Q: What surface does this 65-residue minibinder cover on its target, a DUF4262 domain-containing protein from Arthrobacter?

Target: MVEKTKLTIARYGWQLTMVEGGLFGPGFGYTAGLTERRHPELLVTGRDTQQTAGILHELVGIVLGRGHVLTAGMELPLHTREVYLAPLADPAPVLALAARIYRHRLRALQAVWVDDDGLLPWEQQVSDARAQPLYGAPPGPEP

Starting binder: MIEEFIKENEEQFKEFFKVLKEYPPTGILVKDGKEYFVELKRDEEGRYYLVITDEDDETGVLYIN

This is the structural model for those sequences.
């Protein structure tokens, strides 16, 4: 898989990995290839295949198409939903295929989507951690 | 084995087809901890199909139409 992924990245600039959900949580998707541009890879959890790909494709369009840099703590009004970019302290266990390619170079941001009320998971009065598993760090406490 | 796996998971691969039709036409699907390389292609008649390769390099085909 590593060699096939490298060929995809060389030809198209990036590759999508979709991980099926299971007993312990919903599925997730992530990118490989943004590290070639010295940019963190991107992760979305808790959405279906189409929604996941839509968020990632739009973000990749900003990074690869427009040449913009996405950074931790940004809020972005995407066409489908607003997202918050949360940094992963330990991306390798989550972005397993990207970690096999990039090893110590791997950095990642989770695009944390707002719910139907426009709230991020840490803003919700009653949240279900299984609805959107958080691997990225939420904002720190206010001073 | 790959052909049986494709039949058993046809709906999931058809959902992935909708994604691959956007960009790029290749991606990885992970199911039961196993990685599948999925490539979208068109035949001479313009019909879409997926070429699906497992970790043992066994390859199968799924027509979308």
């Amino acid at each position: 898989m590593v060699e096939k992924t490298k060929l995809t990245i060389a030809r198209y600039g990036w590759q999508l990995t979709m991980v099926e959900g299971g007993l312990f949580g919903p599925g997730f998707g992530y990118t490989a290839g943004l590290t070639e541009r010295r940019h963190p890879e991107l992760l979305v959890t808790g959405r279906d295949t189409q929604q996941t790909a839509g968020i990632l494709h739009e973000l990749v369009g900003i990074v690869l198409g427009r040449g913009h840099v996405l950074t931790a703590g940004m809020e972005l009004p995407l066409h489908t939903r607003e997202v918050y970019l949360a940094p992963l302290a330990d991306p390798a266990p989550v972005l397993a295929l990207a970690a096999r390619i990039y090893r110590h170079r791997l950095r990642a941001l989770q695009a944390v989507w707002v719910d139907d009320d426009g709230l991020l998971p840490w803003e919700q009065q009653v949240s279900d951690a299984r609805a959107q598993p958080l691997y990225g760090a939420p904002p720190g406490p206010e001073p | 084995m790959i052909e049986e796996f494709i039949k058993e998971n046809e709906e999931q691969f058809k959902e992935f087809f909708k994604v691959l039709k956007e960009y790029p036409p290749t991606g990885i699907l992970v199911k039961d901890g196993k990685e599948y390389f999925v490539e979208l292609k068109r035949d001479e008649e313009g019909r879409y199909y997926l070429v699906i390769t497992d970790e043992d390099d066994e390859t199968g085909v799924l027509y979308i139409n």

A: It covers the target strand from Gln15 to Val19 and the neighbouring helices and loops. The binder's first strand pairs with that strand, while its helix lies against target Thr49, Gln50 and Ala53. All structures and binding effects here are computed, not measured. Each candidate is built on and compared with the reference, the best design so far.

Q: Do Q12E, I28Y, L29I and D54N affect binding at all?

A: Yes, they greatly weaken predicted binding. Binder Ile28 nestles among target Met1, Gln15, Thr17 and Leu97. Tyrosine adds a hydrogen bond to Met1's backbone, but binder Glu35 and Phe37 lose contact with Met1, suggesting crowding. Binder Glu12 also puts negative charge near target Glu20.

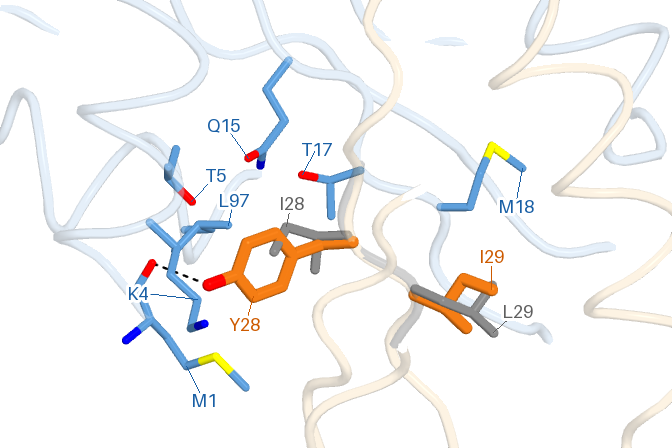
I28Y and L29I near target Met1, Met18 and Leu97, with old side chains gray, new ones orange and target residues blue. Throughout, dashed lines are the polar contacts of just the one model drawn; the text follows the consensus of the predictions, so the two can differ.

Q: Could P25Q, F37L and T53I cost the binder some grip?

A: Yes, the modelled grip loosens. In the binder's loop, Gln25 only grazes target Tyr12, where proline rested. Hydrogen bonds to target Thr8 and Gln50 disappear, perhaps outweighing a new salt bridge from binder Asp57 to target Lys4.

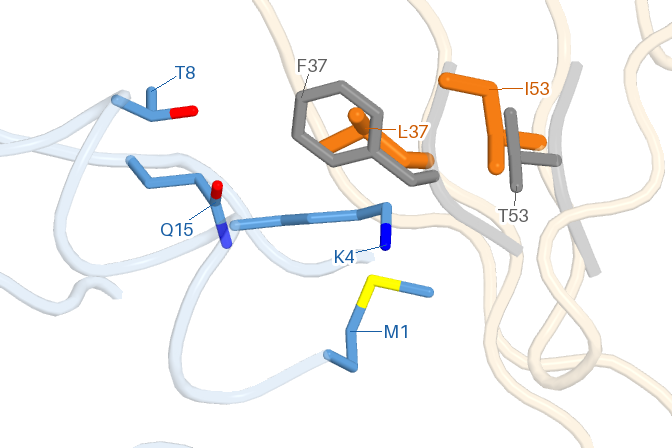
F37L and T53I near target Met1 and Lys4.

Q: What do G27F, V30L, K31F and F37I do to the strength of the complex?

A: They are predicted to weaken it sharply. On the binder's pairing strand, Phe27 gains contact with target Leu16 and Met18, but Phe31 cannot keep lysine's salt bridge to target Glu20. Binder Phe16 also leaves Met18, so the added bulk may displace existing contacts.

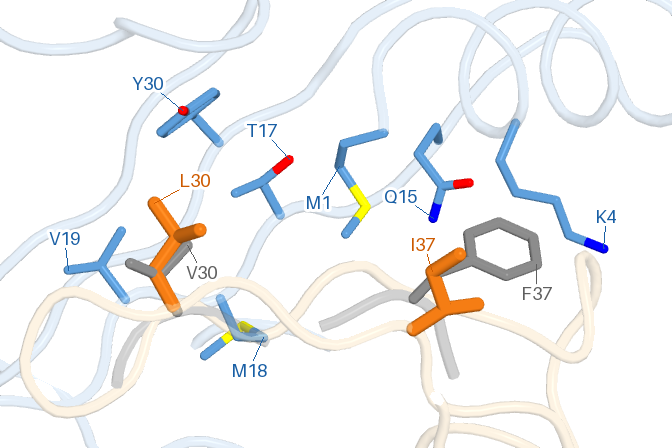
V30L and F37I near target Met1, Lys4, Thr17 and Val19.

Q: What is the expected outcome of I28F, F37Y and D54F?

A: Probably much diminished binding. Binder Phe28 keeps isoleucine's partners and also reaches target Lys4 and Thr5, while the other two positions change little. The contacts don't explain the drop, though a ring may be too large at position 28.

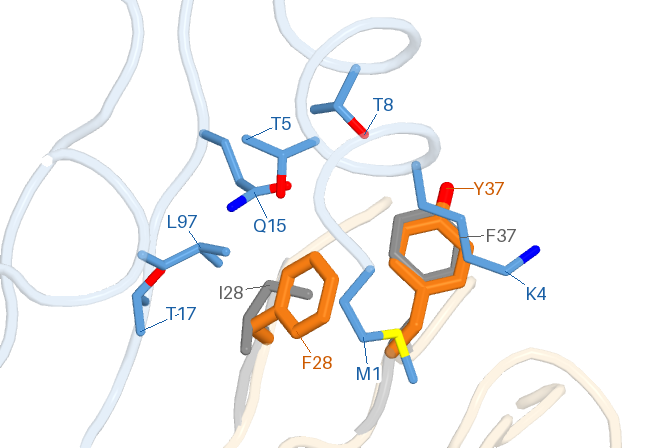
I28F and F37Y near target Met1, Lys4, Thr5 and Leu97.

Q: Do E15R, V19N and L29T make any difference?

A: Yes, they weaken computed binding. On the binder's helix, Asn19 gives up valine's contacts with target Thr49 and Gln50 and meets Leu16, possibly a poor setting for a polar amide. Binder Arg15 gains a salt bridge to target Glu20, but binder Lys31 loses its own.

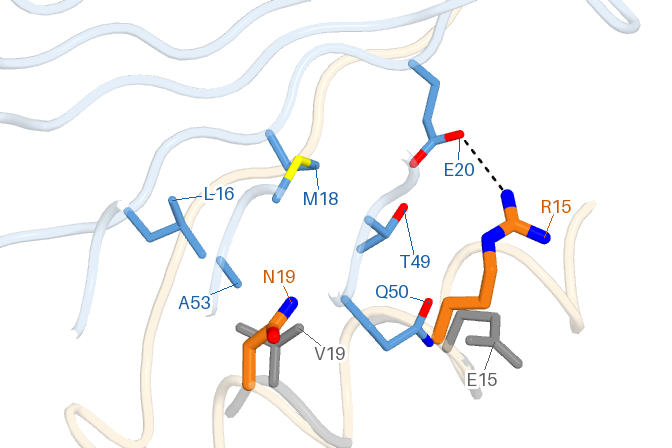
V19N and E15R near target Leu16, Glu20, Thr49 and Ala53.

Q: Could G27K, L29E and E35H loosen the binder's hold?

A: Yes, drastically, in the prediction. They put charges on the pairing strand and remove binder Glu35, the salt-bridge partner of target Arg100. The binder cannot be placed reliably, so its new contacts are unknown.

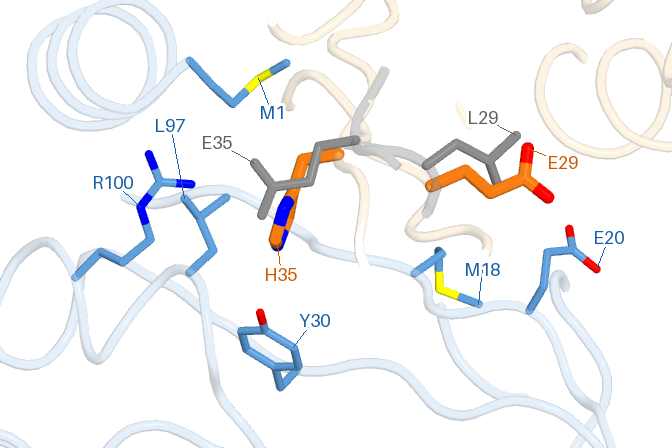
E35H and L29E with target Met1, Met18 and Arg100.

Q: What do Y23E, E35Q and D54E do to the complex's strength?

A: Nothing notable is predicted. Binder position 23 trades target His57 for Tyr12. Binder Gln35 lacks the salt bridge to target Arg100, but binder Glu55 forms one, which may compensate. The starting design remains the reference.

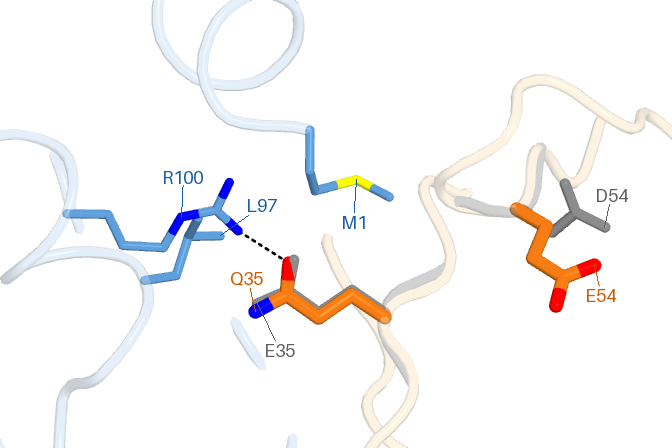
E35Q and D54E near target Met1, Leu97 and Arg100.

Q: What should we expect from E11S, Q12I and F37L?

A: Probably improved binding, and all three carry into the new reference. On the binder's helix, Ile12 rests against target Glu20, which glutamine only brushed, while Ser11 makes no lasting contact. Binder Leu37 keeps target Met1 and Lys4, and binder Asp57 gains a salt bridge to Lys4. F37L and that bridge also appear in an earlier losing candidate, so neither guarantees a gain.

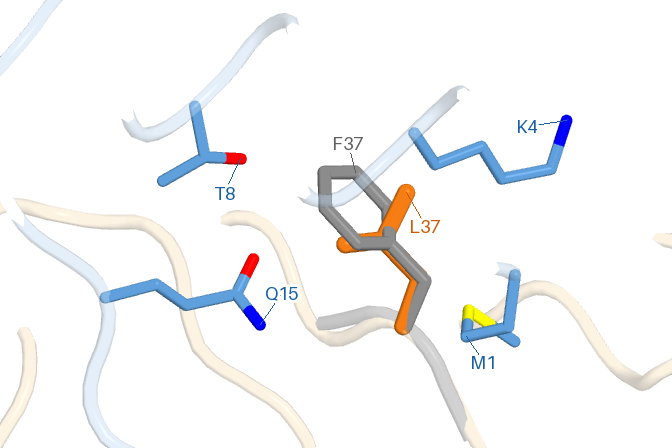
F37L near target Met1 and Lys4.

Q: Do E22L, Y36R and D54P change binding at all?

A: Not really, they are predicted to be neutral. These binder positions at most skim the target, before or after. Elsewhere, binder Glu15 gains hydrogen bonds to target Gln50 as binder Val19 loses touch with it, possibly an even exchange. The reference stays.

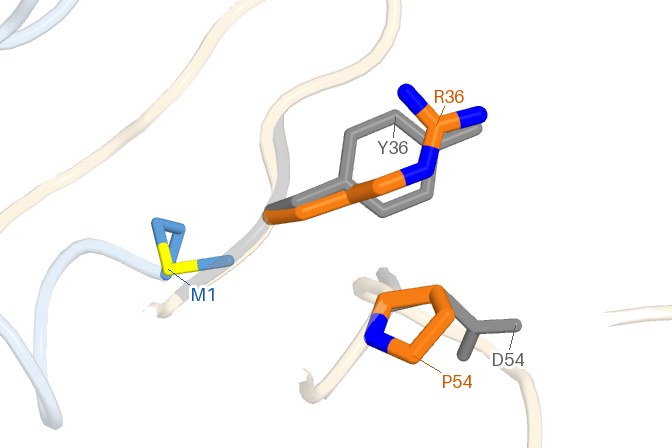
Y36R and D54P with target Met1.

Q: Could E15Q, V19L and P25L cost some grip?

A: Yes, the predicted grip loosens greatly. Binder Leu19 reaches target Leu16 but loses Gln50, as does binder Lys18, and binder Gln15 retains little contact with target Thr49. The longer leucine may disturb how the helix sits.

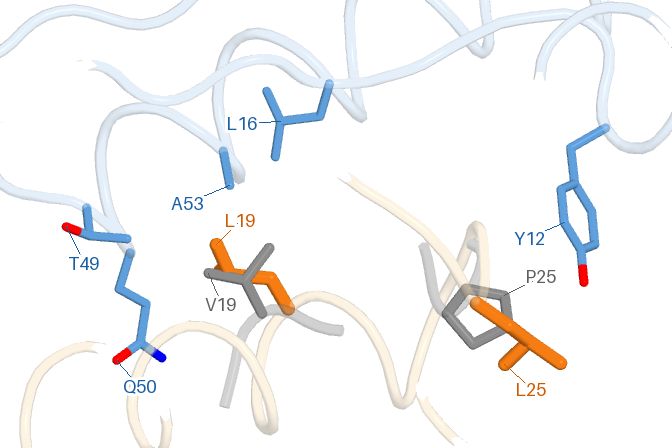
V19L and P25L near target Tyr12, Leu16, Gln50 and Ala53.

Q: How do F16Y, I28Y, V30A and K31R affect the complex's strength?

A: They are expected to weaken it severely. All four replace binder residues that touch the target's strand or adjoining Glu20. No dependable arrangement emerges to explain the loss, though an aromatic at position 28 again accompanies a large drop.

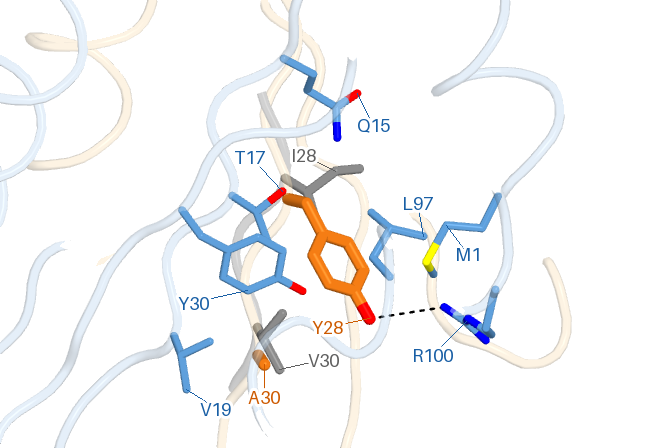
I28Y and V30A with target Met1, Thr17, Val19 and Leu97.

Q: What is the expected outcome of Y23H, P24I, I28V and V30L?

A: Probably unchanged binding, so none is kept. Binder Val28 and Leu30 preserve the strand pairing and side-chain partners, suggesting that modest aliphatic swaps fit. Binder His23 adds a hydrogen bond to target His57 and binder Ile24 reaches target Leu16, without net benefit.

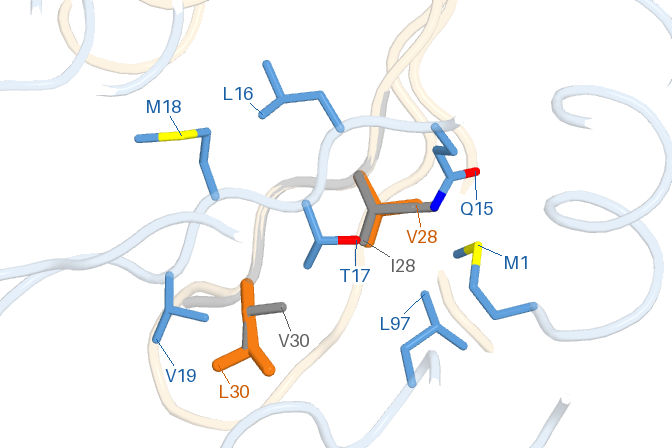
I28V and V30L along target Gln15 to Val19.

Q: Do E15A, Y23D, I28T and D57N do anything to binding?

A: Yes, they weaken it in the model. Binder Thr28 hydrogen-bonds to target Gln15 but brings a hydroxyl near the nonpolar Met1 and Leu97. Binder Asn57 reduces the salt bridge with target Lys4 to a hydrogen bond, and binder Ala15 hardly reaches target Thr49. Any of these could contribute.

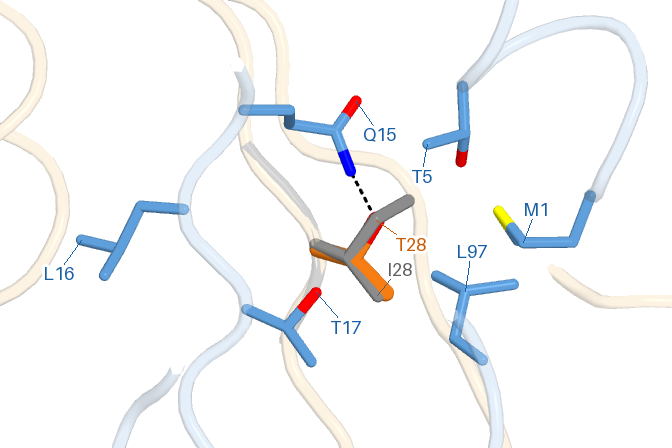
I28T near target Met1, Gln15, Thr17 and Leu97.

Q: Could F16Y, Y23E, K31R and L37P loosen the grip?

A: Yes, the computed grip is far looser. Binder Tyr16 adds a hydrogen bond to target Leu16's backbone, but binder Arg31 lacks lysine's salt bridge to target Glu20. Binder Pro37 keeps leucine's partners yet, having no backbone NH, may destabilize the second strand.

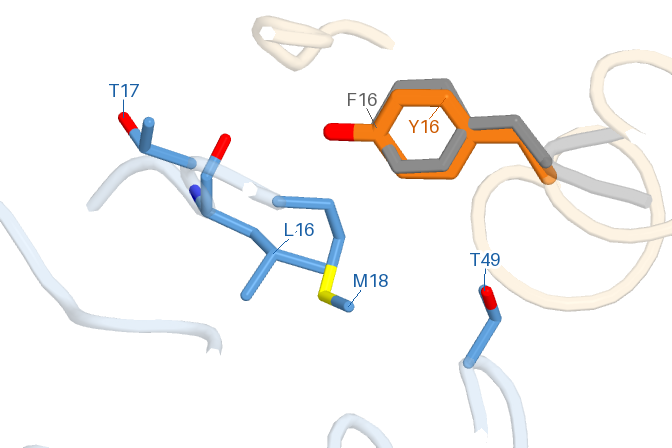
F16Y near target Leu16 and Met18.

Q: What do V19A, Y23F and L37K do to the strength of the complex?

A: They lower its predicted strength. Binder Ala19 seems too short to fill valine's place against target Thr49, Gln50 and Ala53. Binder Phe23 leaves target Ala53 and His57 for Tyr12, and binder Lys37 sets a positive side chain beside target Lys4.

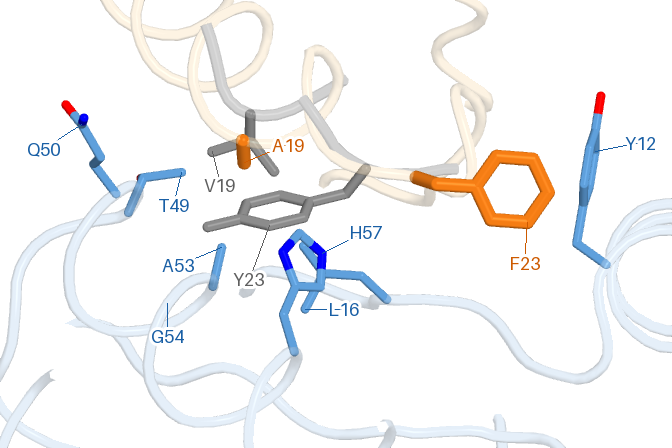
V19A and Y23F near target Tyr12, Thr49, Ala53 and His57.

Q: What should we expect from K7E, Y23L, P25Q and T26P?

A: Probably improved binding, and all four join the reference. In the binder's loop, Leu23 keeps target His57 and trades Ala53 for the hydrophobic Trp14 and Leu16. Binder Gln25 hydrogen-bonds to Trp14's backbone, and binder Pro26 touches target Tyr12 as well as Thr8. Binder Pro24 loses its packing, and Glu7 has no steady target partner. The loop may fit better as a unit, since P25Q also appears in a losing candidate.

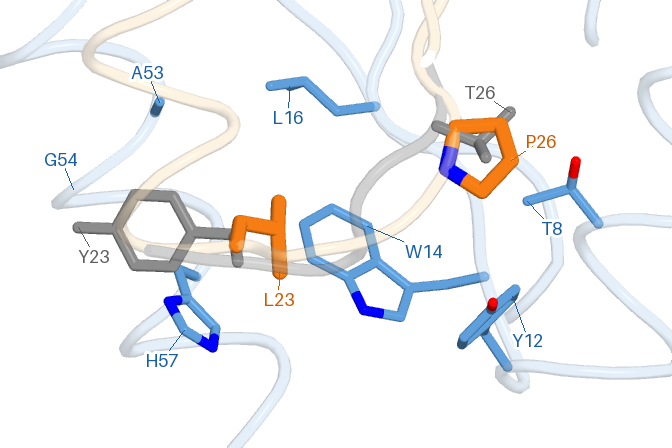
Y23L and T26P near target Thr8, Tyr12, Trp14, Leu16 and His57.

Q: Do I12N, F16S, K18S and D57E affect binding at all?

A: Yes, predicted binding weakens. The short serines on the binder's helix give up Phe16's contact with target Met18 and most of Lys18's with target Gln50. A hydrogen bond from binder Asn12 to target Glu20 apparently cannot compensate, even with the salt bridge to target Lys4 intact.

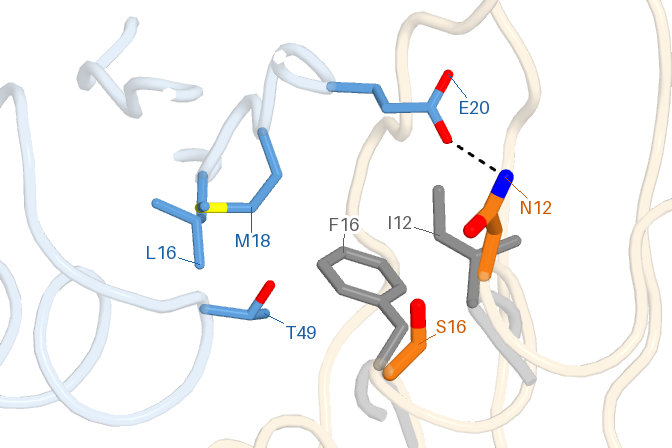
I12N and F16S near target Met18 and Glu20.

Q: Could I12A, P24E, Q25D and V30E cost the binder some grip?

A: Yes, the modelled grip slackens. Binder Ala12 scarcely reaches target Glu20, and binder Asp25 loses the hydrogen bond to target Trp14. Binder Glu30 keeps the strand pairing but lays a charged side chain against target Val19, probably a poor match.

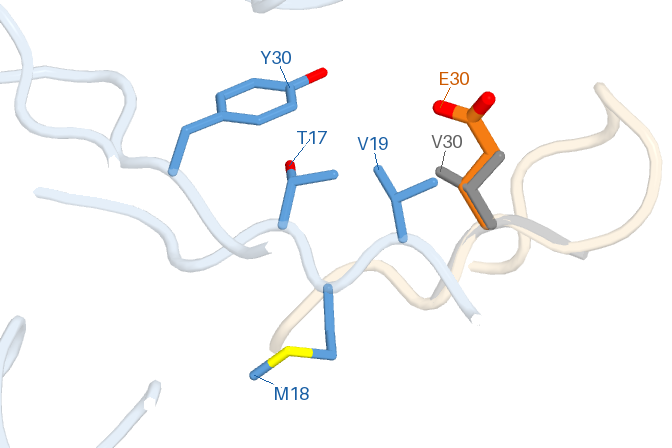
V30E near target Thr17, Met18 and Val19.

Q: Which design comes out best overall?

A: The one carrying K7E, E11S, Q12I, Y23L, P25Q, T26P and F37L. It is predicted to bind better than the start, with a confidently modelled interface.

Final binder: MIEEFIEENESIFKEFFKVLKELPQPGILVKDGKEYLVELKRDEEGRYYLVITDEDDETGVLYIN

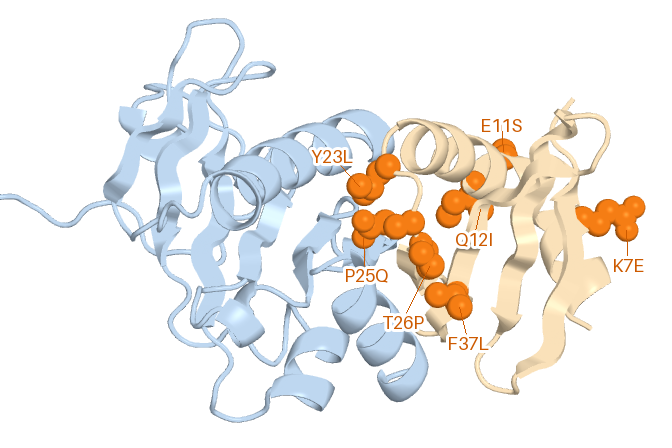
The whole final complex, with the target pale blue, the binder pale orange and side chains that differ from the start as orange spheres.

Q: What does this target want from a binder?

A: The predictions favor a strand whose positions 28 and 30 pair with the backbone of target Leu16, Met18 and Glu20, using aliphatic side chains: isoleucine or valine at 28, valine or leucine at 30. On the binder's helix, they favor Ile12 against target Glu20, Phe16 against Met18, and Val19 against Thr49, Gln50 and Ala53. In its loop, Leu23, Gln25 and Pro26 together cover target Thr8, Tyr12, Trp14 and Leu16. The best design also sets Leu37 against target Met1 and Lys4, with salt bridges from binder Lys31, Glu35 and Asp57 to target Glu20, Arg100 and Lys4, respectively.

Because the mutations come in groups, each preference is an inference. With that caution, the predictions argue against aromatics or threonine at binder position 28, replacing Phe16, Val19 or Lys31, adding charges along the pairing strand, and proline or lysine at 37.